The target is a putative bacterial hydrogenase maturation protease.

Target sequence: MARPARIICVGNRLVPGDDLGPRVHDLLAGSALPVGVELVDGGLRGLDLLRAVEGAARAVFVDCVEGFAPPGEVVTLARGEVADLADGAWGHDAGLPYLFAMLPLACDGEMPEVTLIGAGHPAEVEAVAARALKEALRP

Starting minibinder sequence: SEVTLTAEEIEEIVKEILEEAGVDPEDLEDFTFNPDEPVTVTSIHVDIDDDGILIIFIDDNGNFVLIVYVFRDPDNGLFIIASR

Predicted starting complex, target first:
């Protein structure tokens, strides 16, 4: 069976400005998704995120990137581009750059393509969800 | 504000969007898309780039009720992936 493309929504529901991923998750959970696209609540801890990536044909993370992208701007970053920000522009508590840097070392076997759809706060949830879908569906 | 679109109306809308996005008329001549059921929508989101064309039909609650992605495979021409 072919592995799904996974949209992995990360963030904290309880924190304004860090709830983009959870809100995108809820929109997509209420929507009709194409076959082969799977939605993941990224509120899981790191080991569960690693398993979600390992099980995917492609992993698309959704997260707020406040301080890196202007308010309302949606950016698409490859895994390596995110990993390269671990030391700098992402801010002091940017967990994703460290995770993305570790993924090639932590994944068993071949790692899927990993991409971040990020947006500056405040963000349009529908626009971010649409961009994540497009990335998940990209041939 | 709400509109219920039949399968034929959805196909016509999709083809118009693809034509406006620059899809070659010859490719559109052979293109077919028949959704299974009518959809009721308030808006349509379109995202066009080099990889493909994403079309999302959205209801009055903000739900994506039909998602259509059209892309070109170098070997096989236009492909469509649709929810439903």
């Amino acid at each position: 069976m072919a592995r799904p493309a996974r949209i992995i929504c990360v963030g904290n529901r309880l924190v304004p400005g860090d709830d983009l991923g959870p809100r995108v998750h809820d929109l997509l959970a209420g929507s009709a998704l194409p076959v082969g696209v799977e939605l993941v609540d990224g509120g899981l801890r790191g080991l569960d995120l690693l398993r979600a990536v390992e099980g995917a044909a492609r992993a698309v993370f959704v997260d707020c990137v406040e301080g890196f992208a202007p308010p309302g701007e949606v950016v698409t970053l490859a895994r390596g581009e995110v990993a390269d920000l671990a030391d700098g522009a992402w801010g002091h508590d940017a967990g994703l750059p460290y995770l993305f840097a570790m993924l090639p070392l932590a994944c068993d076997g071949e790692m899927p393509e990993v991409t971040l759809i990020g947006a500056g706060h405040p963000a349009e949830v529908e626009a971010v969800a649409a961009r994540a879908l497009k990335e998940a569906l990209r041939p | 504000s709400e509109v219920t679109l039949t399968a034929e109306e959805i196909e016509e809308i999709v083809k118009e969007i693809l034509e406006e996005a620059g899809v070659d008329p010859e490719d559109l001549e052979d293109f077919t898309f028949n959704p299974d059921e009518p959809v009721t929508v308030t808006s349509i989101h379109v995202d066009i780039d080099d990889d493909g064309i994403l079309i999302i039909f959205i209801d009055d609650n903000g739900n994506f009720v039909l998602i259509v992605y059209v892309f070109r495979d170098p070997d096989n021409g236009l492909f469509i992936i649709a929810s439903r």

All structures here are computed, so read every outcome and effect on binding as a prediction, not a measurement.

Binder I58, on strand 3, only grazes target E126. How does the replacement I58Y compare with the starting design?

Result: It ranks worse, and the starting design remains the parent. No reliable pose emerges. A bulky tyrosine may fit poorly at this edge, but the contacts do not establish a cause.

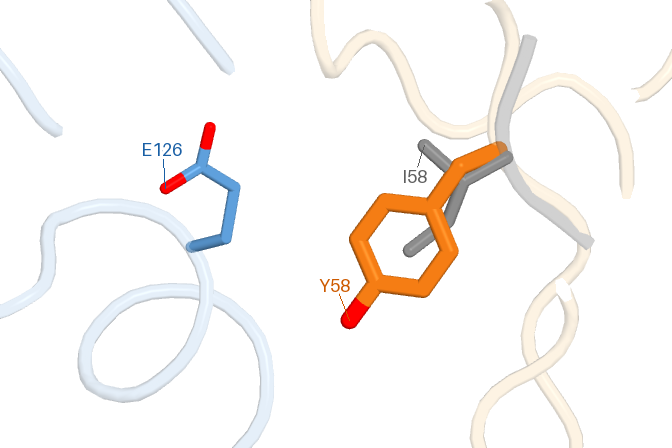
I58Y beside target E126, with the old side chain gray, the new one orange and target residues blue. The close-ups each come from a single predicted structure, whose polar contacts are dashed; the discussion ignores those that don't recur across predictions.

Binder I48, on strand 2, brushes target K134, and loop residue N63 lightly touches target G30 and S31. What happens with I48A and N63F together?

Result: This design ranks far better and becomes the parent. A48 still only brushes K134, while F63 packs against target L27 and G30. Glycine leaves room on a helix surface for a flat ring, so this packing plausibly helps, although the replacements are not tested separately.

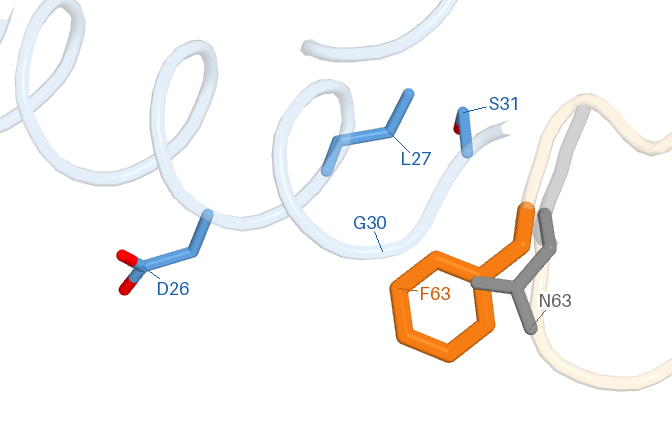
N63F with target D26, L27, G30 and S31.

Binder D47 forms salt bridges with target R131 and K134, and D51 lies against target R138. On the binder's sheet, L54 packs on target A130 and K134, and I67 on target L33, P34 and L133. How does combining D47H, D51N, L54M and I67F fare?

Result: The combination ranks far worse and is dropped. Its placement on the target is uncertain. Removing acids near basic residues and reshaping hydrophobic contacts could both be costly, and no single replacement can be blamed.

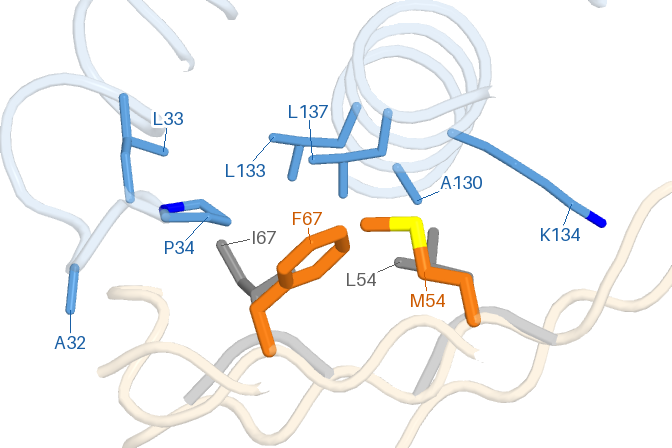
I67F and L54M laid onto the parent's pose, with target L33, P34, A130, L133 and K134.

Binder F71, on strand 4, rests against target P139. What does adding a hydroxyl through F71Y do?

Result: The ranking is about the same, so the parent keeps F71. Tyrosine also rests on P139, suggesting that the ring supplies the contact and the hydroxyl adds little.

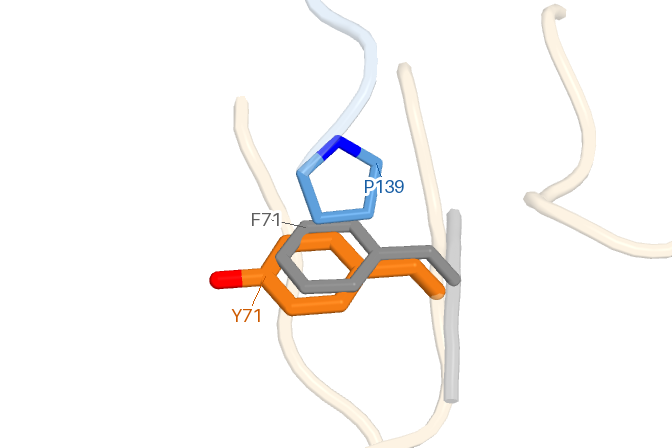
F71Y beside target P139.

Binder loop residue F64 nestles among target L27, L28, S31, E126, A129 and L133, and forms backbone hydrogen bonds with target S31 and A32. Where does F64D rank?

Result: Far worse than the parent, which is retained. The design has no dependable pose. Aspartate probably cannot fill this largely hydrophobic site between helices, and burying its charge would mean giving up favorable contact with water.

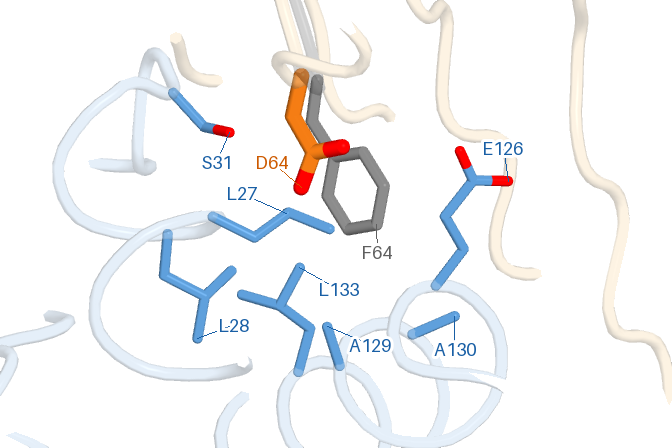
F64D laid onto the parent's pose, with target L27, L28, S31, E126, A129 and L133.

Binder D49, in a loop, makes a salt bridge with target K134. What follows when D49E lengthens this acid?

Result: The design ranks better, and E49 is carried forward. A backbone hydrogen bond with K134 takes the place of the salt bridge. The longer side chain may suit the loop's position, though this exchange does not clearly explain the gain.

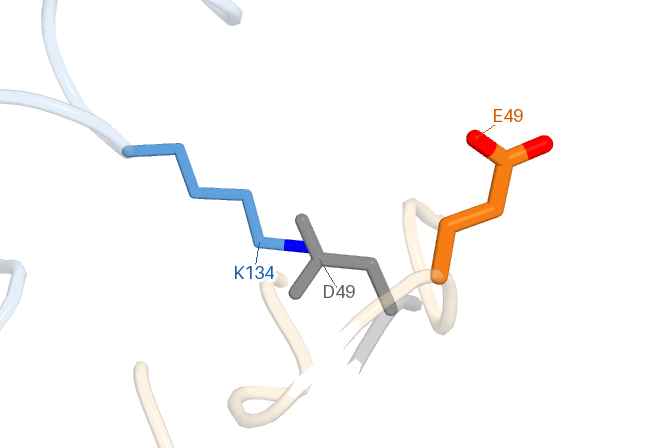
D49E beside target K134.

Binder A48 grazes target K134, E49 has its backbone hydrogen bond there, D50 has no lasting target contact, and L54 packs on target A130 and K134. How do A48I, E49R, D50V and L54D perform together?

Result: They rank far worse, leaving the parent in place. No trustworthy pose is found. Arginine could be repelled by the basic surface, and aspartate removes a hydrophobic contact, but their effects cannot be separated from the other replacements.

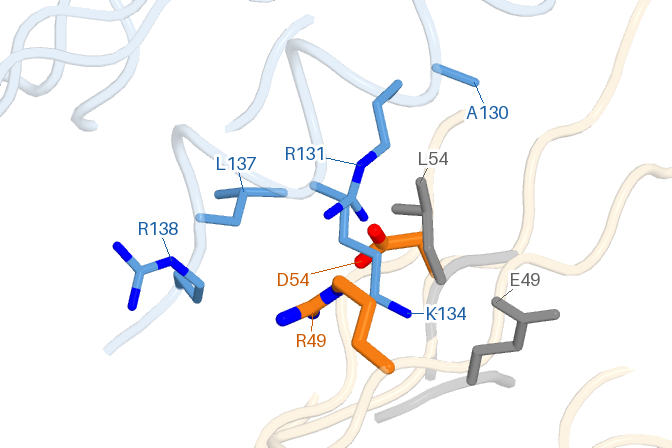
L54D and E49R laid onto the parent's pose, with target A130, R131, K134, L137 and R138.

Binder L54 sits against target A130 and K134, while the terminal R84 just reaches target A32. What is the effect of L54R with R84H?

Result: The pair ranks far worse and is discarded, with no well-defined pose. L54R is the likelier cause, since it puts a long, positive side chain against a small alanine and a similarly charged lysine. A contribution from R84H remains possible.

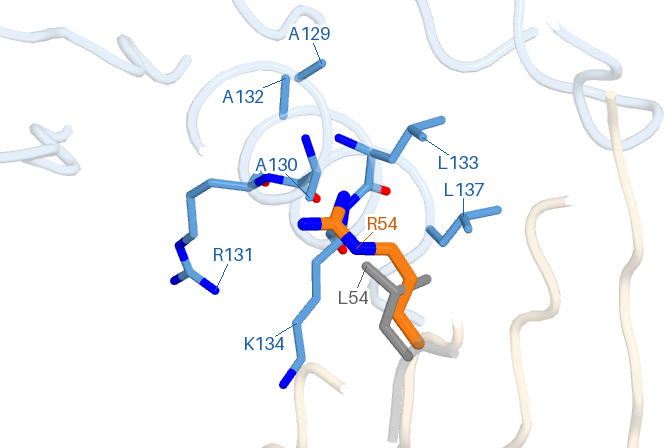
L54R laid onto the parent's pose, with target A130, R131, L133, K134 and L137.

Binder I53, on strand 3, makes no persistent target contact, whereas F63 covers target L27 and G30. How does a design with I53V and F63K compare?

Result: It ranks worse, so neither replacement is kept. V53 stays out of the interface, and K63 touches G30 but loses L27. Lysine probably covers that leucine less well than phenylalanine does, although V53 might also affect the fold.

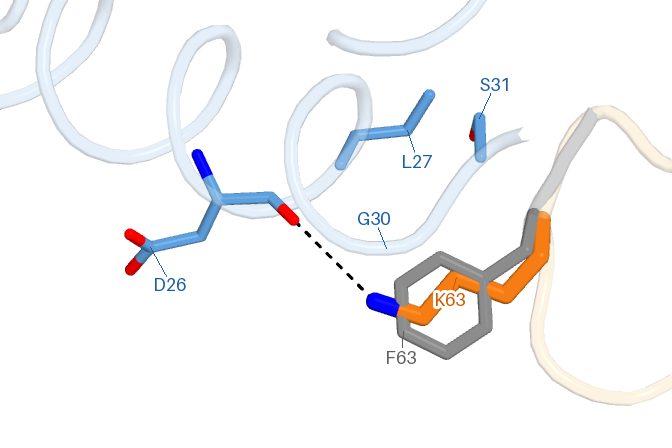
F63K with target D26, L27, G30 and S31.

Binder I56, on strand 3, packs against target A130. What comes of trimming it with I56V?

Result: The smaller residue ranks better and joins the parent. V56 has no steady target contact, but other binder residues adjust: H45 shifts from target A130 to A127, D47 packs on R131, and L54 reaches L133. Binder S83 loses its packing on target A32 and L33. Removing a methyl group may let the sheet settle more comfortably against the helix.

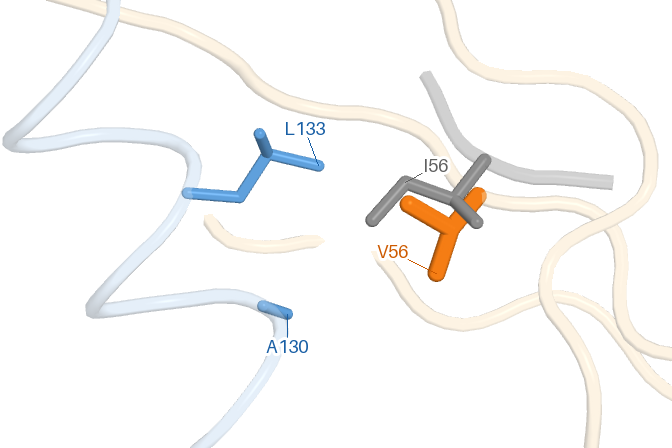
I56V with target A130 and L133.

Binder Y69, on strand 4, lies against target K134, L137 and R138. How does removing its hydroxyl with Y69F affect the ranking?

Result: The design ranks worse, and Y69 stays. F69 retains K134 and L137 but loses R138. Binder L54 also loses target L133, and binder S83 loses its hydrogen bond to the target L33 backbone. The hydroxyl may help seat the sheet near the target's polar end.

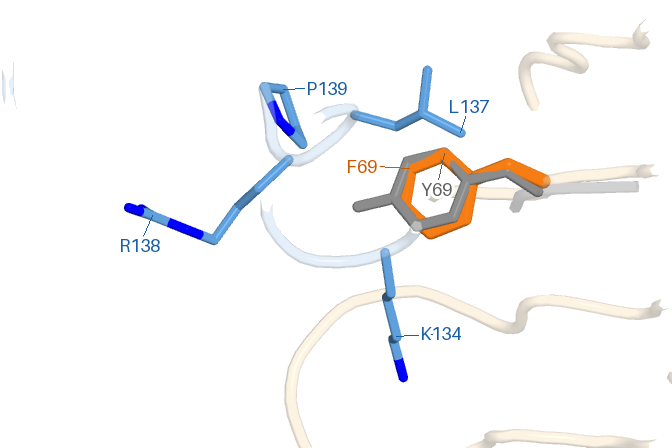
Y69F with target K134, L137, R138 and P139.

Binder E49 packs on target R131 and has a backbone hydrogen bond with K134, while L54 contacts target A130, L133 and K134. What do E49D and L54Q do together?

Result: The design ranks far worse and is set aside. D49 forms a salt bridge with K134. Q54 touches K134 and hydrogen bonds to the A130 backbone, but no longer packs on A130 or L133. Binder D47 loses target R131 and binder H45 loses target A127, although S83 regains some packing. New polar bonds apparently fail to offset these losses, with L54Q the main suspect.

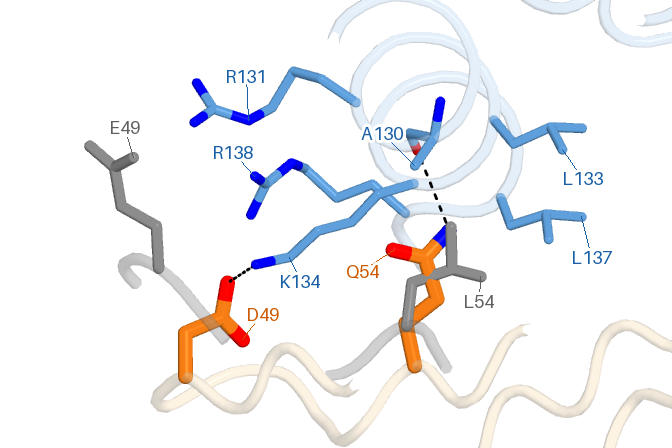
L54Q and E49D with target A130, R131, L133, K134 and R138.

Binder F71 holds its ring against target P139. How does the replacement F71Q fare?

Result: Glutamine ranks worse, and the parent is unchanged. Q71 still touches P139 and binder I81 gains target L137, but the L54 contact with target L133 and the S83 hydrogen bond to target L33 disappear. Since tyrosine is tolerated here, an aromatic face probably supports the proline contact best.

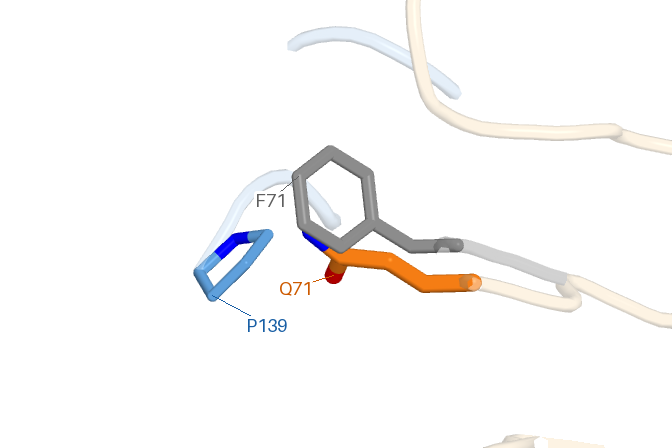
F71Q beside target P139.

Binder F64 occupies the site around target L27, L28, A129, A130 and L133, while F79, on strand 5, skims target L137 and P139. Where do F64E and F79M place the design?

Result: It ranks far worse, lacks a reliable pose and is not kept. As with aspartate, a charge at position 64 probably suits the hydrophobic site poorly. The share due to F79M is unknown.

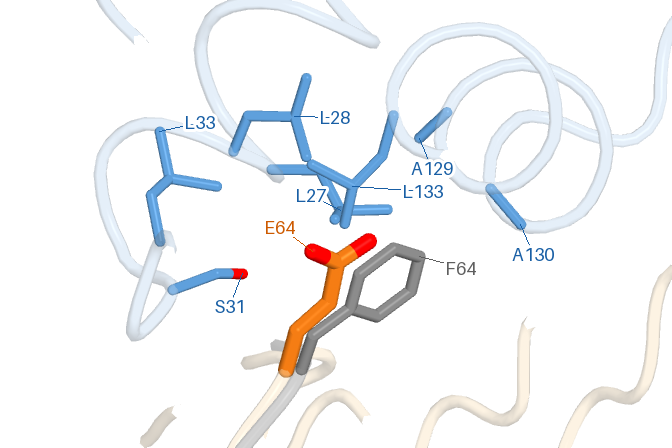
F64E laid onto the parent's pose, with target L27, L28, A129, A130 and L133.

Binder loop residue P35 has no steady target contact, and R84 grazes target A32. Binder E49 packs on target R131, and both it and G52 make backbone hydrogen bonds with target K134. What happens with P35L, E49D, G52A and R84N?

Result: Together they rank better and form the new parent. D49 makes salt bridges with K134 and R138, despite the nearby negative charge of target E135, and A52 packs on K134. Binder Y69 trades packing on R138 for a hydrogen bond to its backbone, and D47 loses a backbone hydrogen bond with K134. L35 stays clear of the target and N84 still grazes A32. The fit around K134 may explain the gain, but aspartate alone cannot be credited, since glutamate outranks it in an earlier parent.

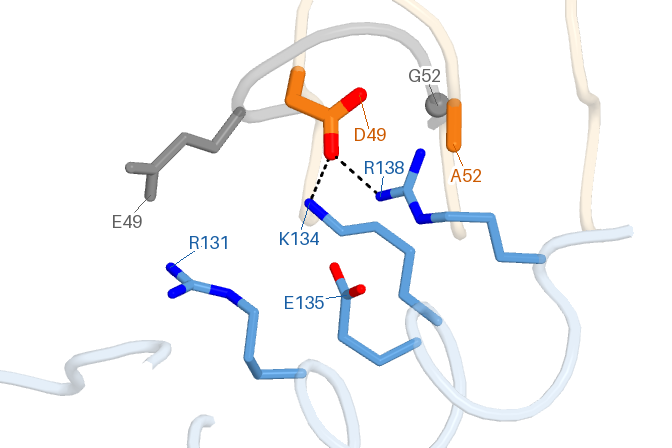
E49D and G52A with target R131, K134, E135 and R138.

Binder F63 covers target L27 and G30, and neighboring F64 fills the site lined by target L27, L28, A129 and L133. How does the pair F63E and F64K rank?

Result: Far worse, so both phenylalanines remain. No pose can be assigned with confidence. Every design with a charge at position 64 fares badly, suggesting that either sign is unsuitable, though E63 may add to the loss here.

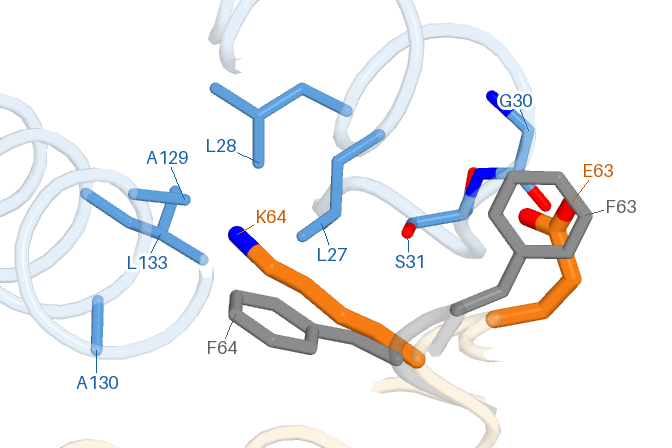
F64K and F63E laid onto the parent's pose, with target L27, L28, G30, A129 and L133.

Binder F63 packs on target L27 and G30. What does the nonaromatic replacement F63L do?

Result: The ranking is essentially unchanged, and the parent stands. L63 keeps the same contacts, suggesting that this position needs hydrophobic coverage more than a ring.

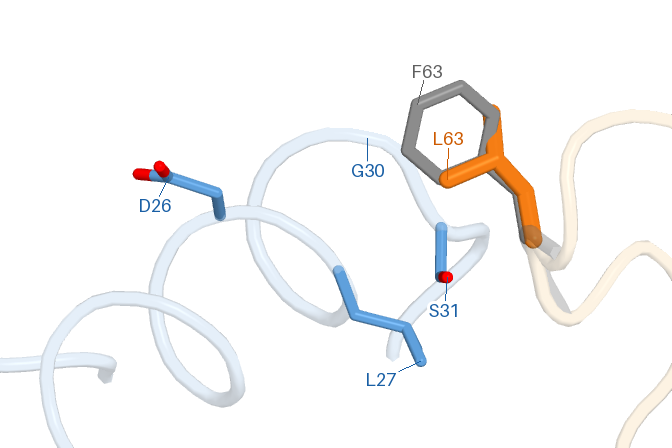
F63L with target D26, L27, G30 and S31.

The best design overall carries P35L, I48A, G52A, I56V, N63F and R84N, with position 49 back to aspartate. It ranks far better than the start, and its interface is predicted with confidence.

Final sequence: SEVTLTAEEIEEIVKEILEEAGVDPEDLEDFTFNLDEPVTVTSIHVDADDDAILIVFIDDNGFFVLIVYVFRDPDNGLFIIASN

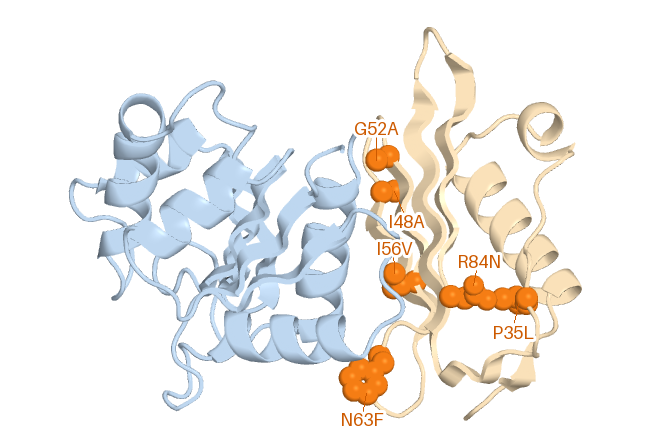
The final complex, with the target pale blue, the binder pale orange and side chains that differ from the start as orange spheres.

The predictions favor a binder with a hydrophobic center: F64 between the target's helices, phenylalanine or leucine at 63 over target L27 and G30, and L54 against target A130, L133 and K134. They prefer valine to isoleucine at 56, tyrosine at 69 near target R138, and an aromatic ring at 71 on target P139. Binder I67, I81 and S83 meet the target loop around P34, though none is tested alone.

Acids at binder positions 47 and 49 complement target R131, K134 and R138, with the preferred length at 49 apparently depending on its surroundings. The predictions argue against charges at 63 or 64, polar or charged residues at 54, and tyrosine at 58, although the evidence against those residues at 54 and 63 comes only from combined replacements.